The target was an ester cyclase from Actinomycetes, with this sequence: MYIHDFAVAAAAAVNAHDPAAVLTLWAEPAAYNSPLTGPQAGLDALRSREESLFGAFSDLRATITPLGQEGLTGAMLVRFDGTHDGLYAGLPATGNTIALEMVAIVDFDENGKVVSERVILDTADVAAQLTPLS

The starting design was a 91-residue minibinder: SIRAQAAALLKKLQDLLGELYEAFDDAKAAGDDEGKDQVELLINKIKRILAHNKLIFDNPGKVPGSGEIFILVGHVIKRIRKYLRELKASH

The site was made largely of target loops, around L36, from L87 to T94 and from T131 to S134, together with a helical stretch from T123 to L130. The binder faced it with its second and third helices. All the structures and effects here were computed, with each verdict resting on a predicted interface and none on an experiment. Each mutant was compared with the parent sequence, meaning the best design up to that point.

The first mutation, I49→N in the binder's second helix, was predicted to be strongly deleterious. The isoleucine had rested against target P92, and with asparagine the binder could not be placed reliably. A polar amide was probably a poor substitute for hydrocarbon beside a proline ring.

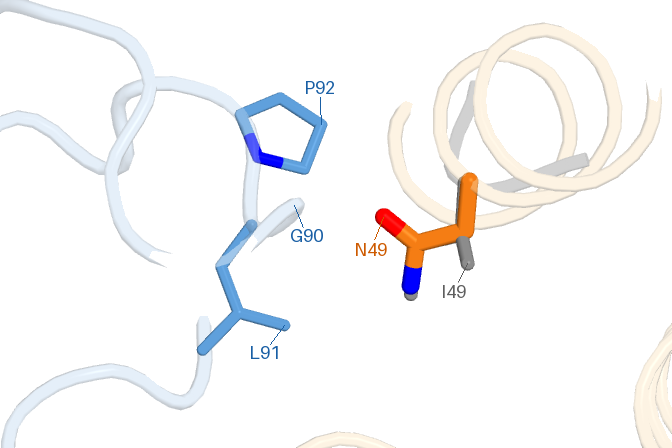
I49→N near target G90, L91 and P92, with the old side chain in gray, the new one in orange and target residues in blue. Here and below, any dashes link polar atoms that lie close in one sampled model; the text goes by what most predictions agree on, which may be fewer bonds.

On the third helix, E68→L was predicted to weaken binding. The glutamate had touched target L36, T37 and A89, and its backbone had hydrogen-bonded to that of L36. Leucine offered the same backbone groups but left the complex uncertain, which suggested that a polar side chain suited this position.

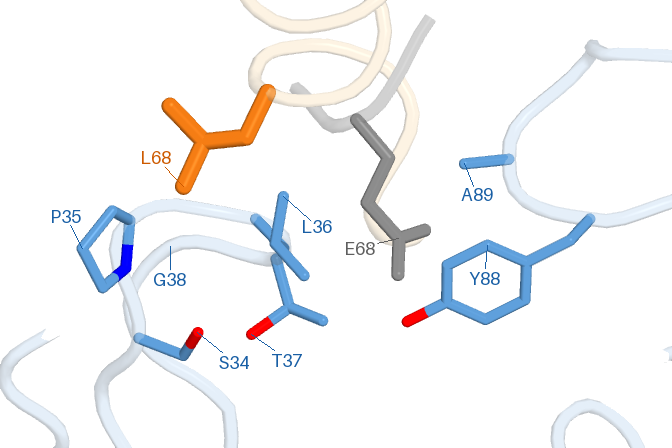
E68→L beside target S34 to G38, Y88 and A89.

The calculation also disfavored R79→Y. The binder's arginine had lain against target A128 and hydrogen-bonded to the backbone of T131. No dependable arrangement emerged for the mutant, though a rigid ring may have been unable to follow the path of the long, flexible arginine.

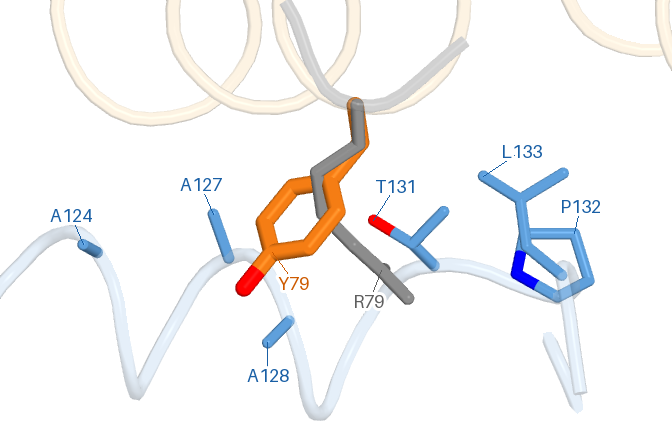
R79→Y with target A127, A128 and T131 to L133.

L72→Y was predicted to weaken binding severely. This binder leucine had sat among target L36, Y88, A89, L91, V126 and A127, where separate parts of the chain formed a mostly nonpolar patch. The mutant's placement was unresolved, but tyrosine plausibly brought too much bulk, along with a hydroxyl that would be costly to bury.

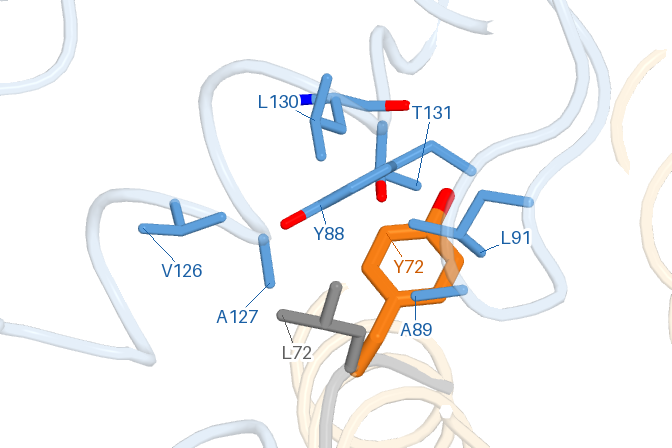
L72→Y, laid onto the parent's pose, among target Y88, A89, L91, V126 and A127.

At the same position, L72→F was predicted to be deleterious, though less so than tyrosine. Again, no trustworthy contacts could be assigned in place of leucine's. The comparison suggested that the hydroxyl explained part of tyrosine's penalty, and that the ring itself still fitted poorly.

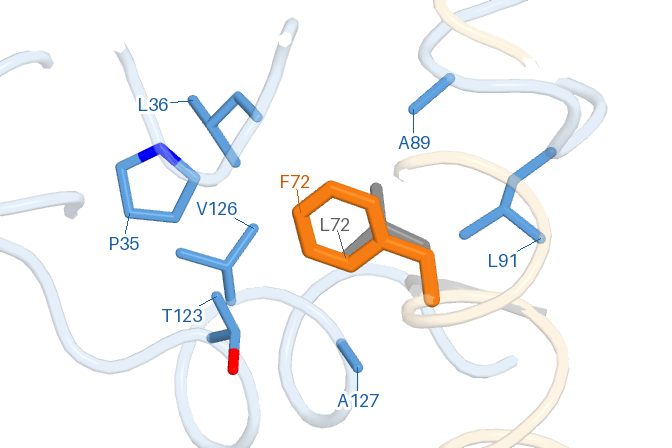
L72→F among target L36, A89, L91, T123, V126 and A127.

Back on the second helix, I49→Y was heavily disfavored by the calculation. Isoleucine's contact with target P92 gave way to a complex too uncertain to interpret. With both a small amide and a large ring faring badly, the position seemed to prefer a moderately sized aliphatic side chain.

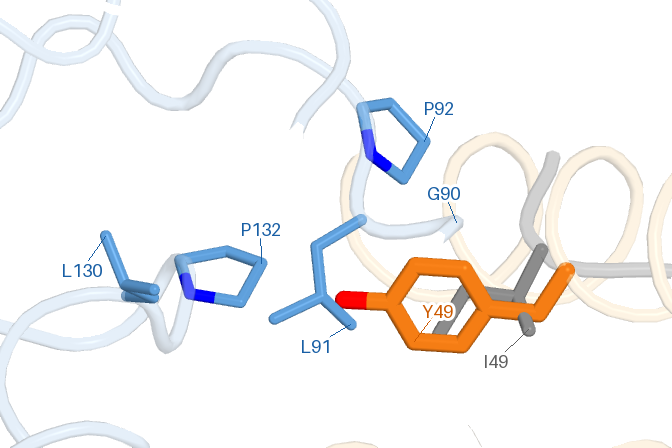
I49→Y near target G90 to P92, L130 and P132.

G67→N, in the third helix, was predicted to strengthen binding. Glycine had only grazed target L36, whereas asparagine hydrogen-bonded to the L36 backbone and leaned on T37. Elsewhere, binder I69 met target A89, while binder I49 lost its contact with P92. The gain probably came from a short polar side chain reaching an available backbone group. N67 was carried forward in the parent sequence.

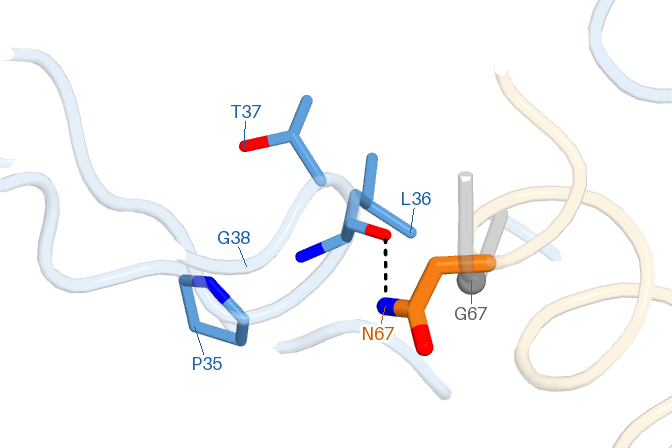
G67→N beside target P35, L36, T37 and G38.

On that background, L72→S was predicted to be highly deleterious. Leucine had still been nestled against target L36, Y88, L91, V126 and A127, and the serine mutant found no convincing position on the target. Where the aromatic rings had seemed too large, serine was presumably too small and polar to fill the patch.

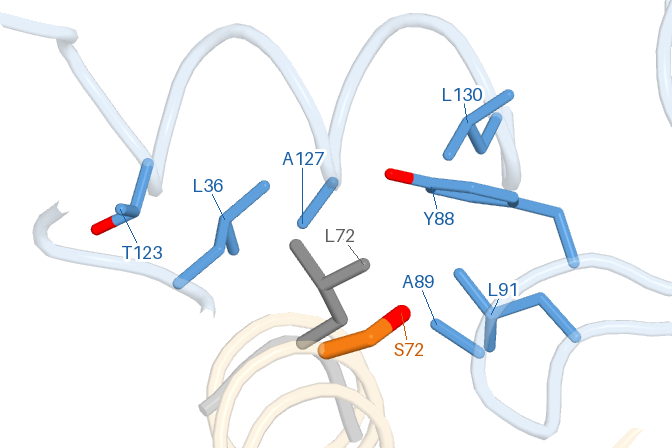
L72→S, laid onto the parent's pose, among target L36, Y88, L91 and A127.

One residue away, I71→N was disfavored. Isoleucine had packed against target L36 and T123; asparagine instead touched P35 and hydrogen-bonded to its backbone. Other contacts appeared, including a hydrogen bond from binder K45 to the target L130 backbone, but binder N67 and Q38 lost their bonds to target L36 and L133. The new interactions apparently did not repay those losses and the missing nonpolar packing.

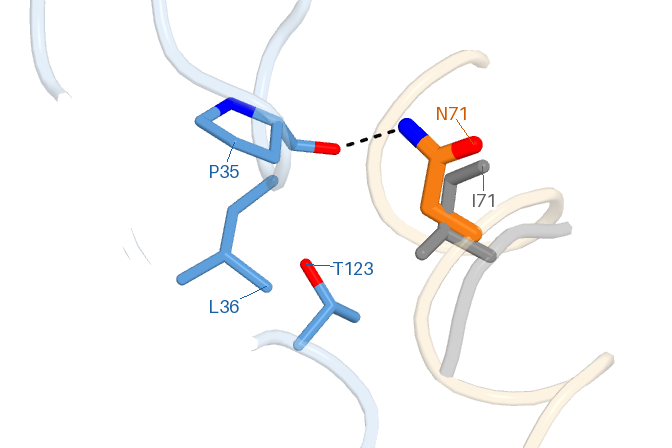
I71→N with target P35, L36 and T123.

Weaker binding was also predicted for H75→Y, further along the third helix. Both side chains touched target T123, A124 and A127 and hydrogen-bonded to T123, but only histidine also bonded to the backbone of A124. Its compact ring, with two nitrogens, may have matched the polar groups of this target helix better than tyrosine could.

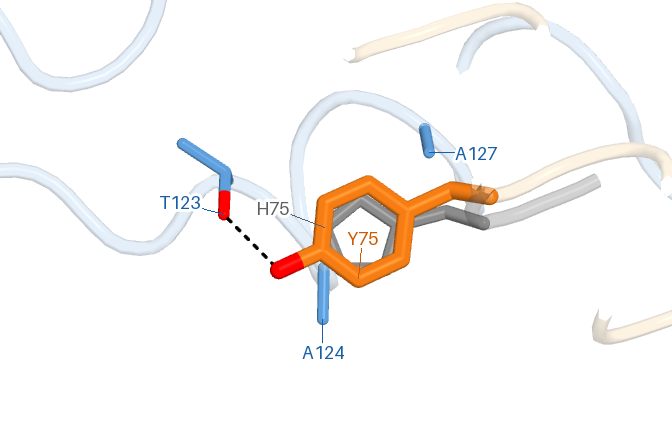
H75→Y against target T123, A124 and A127.

K45→W, in the second helix, was predicted to be strongly beneficial. Lysine had only brushed target T131 and P132. Tryptophan spread across L91, P92, T94, T131 and P132 and hydrogen-bonded to the P92 backbone, so its broad ring likely helped by bridging two target loops.

Nearby, binder L41 gained contact with target P132, binder I49 returned to P92, and binder Q38 moved its hydrogen bond from the L133 backbone to that of P132. Binder H52 drew away from target L87 and P92. This mutant, with both W45 and N67, became the parent sequence.

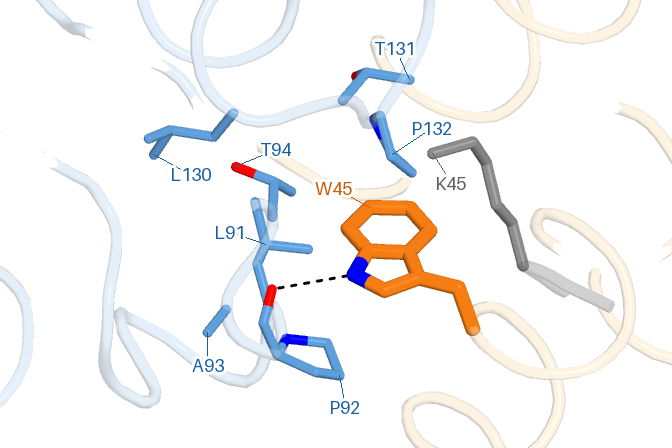
K45→W with target L91 to T94 and L130 to P132.

I71→V was predicted to be neutral, and the parent kept its isoleucine. Valine held on to target T123 but no longer reached L36, and binder L72 lost touch with target Y88. Set beside the asparagine result, this suggested that nonpolar character mattered more here than the full length of the side chain.

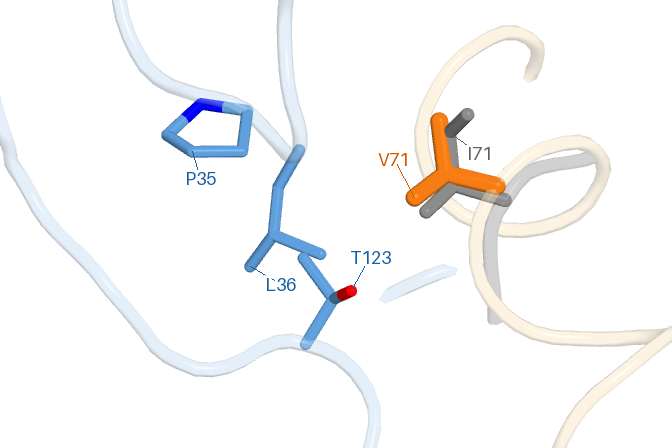
I71→V near target P35, L36 and T123.

The calculation was about equally content with E68→Q, which was not retained. Glutamine lay along target P35 to G38, giving up glutamate's contact with A89, and both it and binder N67 lacked their hydrogen bonds to the L36 backbone. Since leucine had been disfavored on the starting design, polarity seemed more relevant than negative charge.

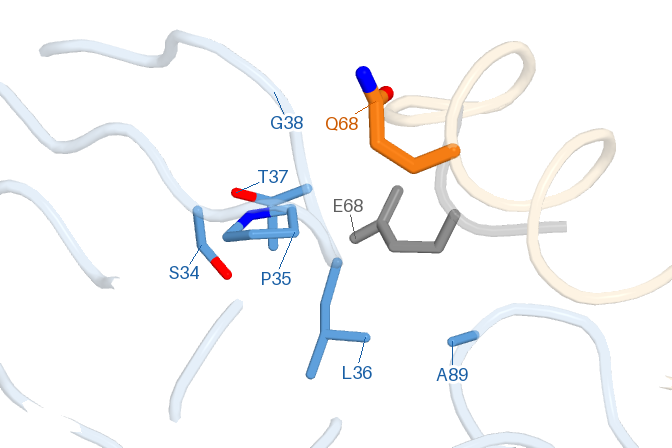
E68→Q alongside target S34 to G38 and A89.

I49→L left predicted binding essentially unchanged, so I49 stayed. Leucine kept the contact with target P92 and dropped the one with L91. Small trades followed elsewhere, with binder W45, for example, losing target T131 and gaining a hydrogen bond to the A93 backbone. The result fitted a preference for an aliphatic residue of this size.

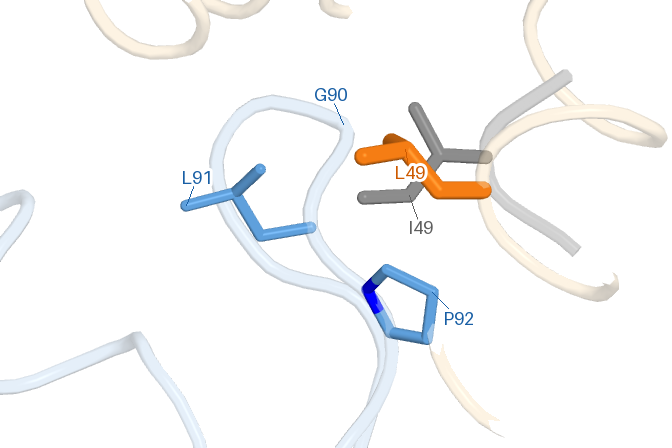
I49→L beside target G90, L91 and P92.

I69→H, in the third helix, was favored by the calculation. Isoleucine had been touching target G90; histidine settled against A89 and hydrogen-bonded to its backbone, while binder E68 lost its own contact with A89. As at position 67, the benefit plausibly came from giving a target loop's backbone a polar partner. H69 joined W45 and N67 in the parent sequence.

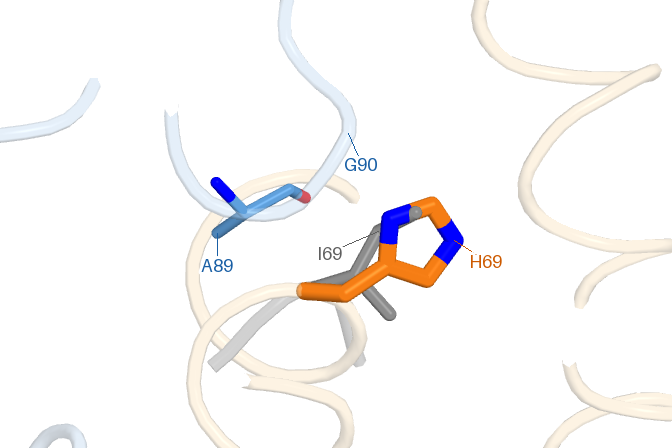
I69→H next to target A89 and G90.

For W45→Y, the predicted effect was neutral. Tyrosine kept target P92 and P132, gave up packing against L91, T94, L130 and T131, and hydrogen-bonded to the backbone of L130 in place of P92. A smaller aromatic ring that still spanned both loops appeared to be enough. Tryptophan remained in the parent.

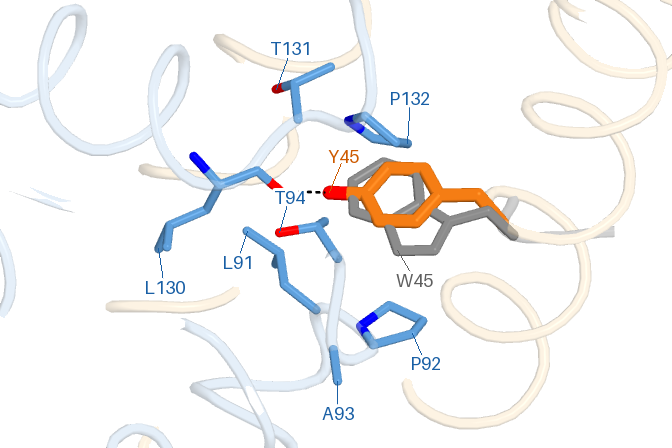
W45→Y with target L91 to T94 and L130 to P132.

L10→D, in the binder's first helix, was neither favored nor disfavored, and was set aside. Neither residue made lasting contact with the target, which probably explained why so large a chemical change mattered so little. That verdict concerned the interface and did not establish how stable the binder itself would be.

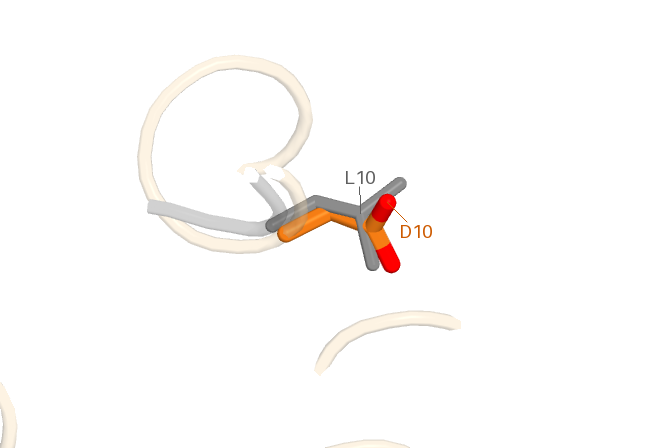
L10→D, with no target residue close enough to be drawn.

R48→Q, in the second helix, was likewise predicted to be neutral and was not adopted. Glutamine rested on target P92 just as arginine had, so this contact did not seem to need a positive charge.

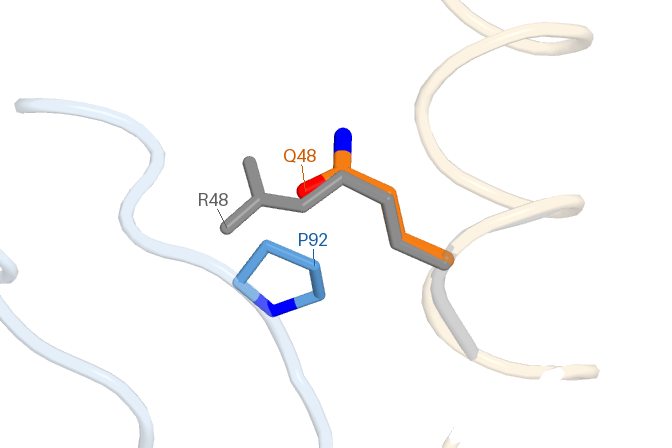
R48→Q beside target P92.

R79→M was predicted to weaken binding sharply. In this parent, the arginine's only steady contact was with target A128, yet the methionine mutant could not be positioned with any certainty. That contact alone did not explain so large a penalty. Taken with the tyrosine result, it hinted that arginine's charged, hydrogen-bonding tip mattered and that flexibility was not sufficient.

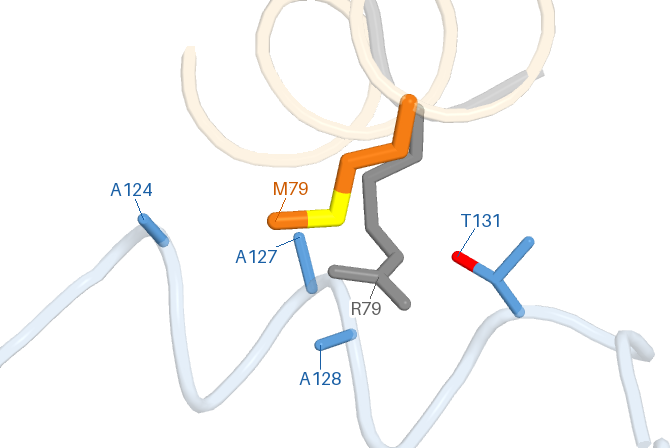
R79→M, laid onto the parent's pose, near target A124, A127, A128 and T131.

The best design overall combined K45→W, G67→N and I69→H. It was strongly favored over the starting design, and its interface was predicted with confidence. Its sequence was: SIRAQAAALLKKLQDLLGELYEAFDDAKAAGDDEGKDQVELLINWIKRILAHNKLIFDNPGKVPGSNEHFILVGHVIKRIRKYLRELKASH

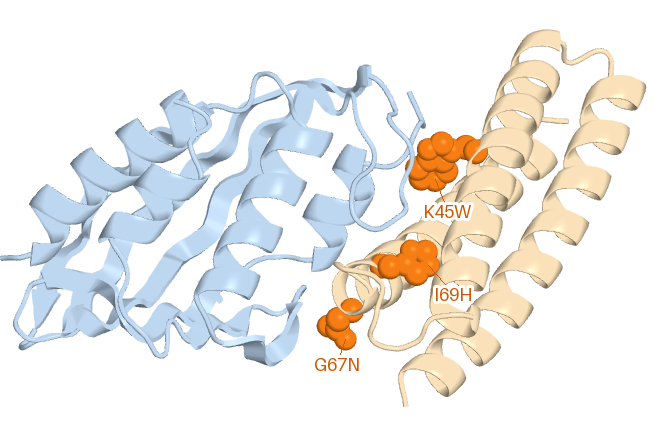
The whole final complex, with the target in pale blue, the binder in pale orange and the side chains that differ from the start as orange spheres.

So what did this target want from a binder? On the second helix, the predictions favored an aromatic residue at 45, tryptophan or tyrosine, spanning target P92 and P132. Beside it they preferred isoleucine or leucine at 49, while 48 accepted arginine or glutamine. On the third helix, they favored leucine at 72 in the nonpolar patch, supported by isoleucine or valine at 71.

Around that core, the predictions favored polar binder residues: asparagine at 67 and histidine at 69 and 75, each hydrogen-bonding to target backbone, with glutamate or glutamine at 68 and arginine at 79. The choices to avoid, by the same calculations, were aromatic rings or serine at 72, asparagine or tyrosine at 49, asparagine at 71, leucine at 68, tyrosine at 75, and tyrosine or methionine at 79.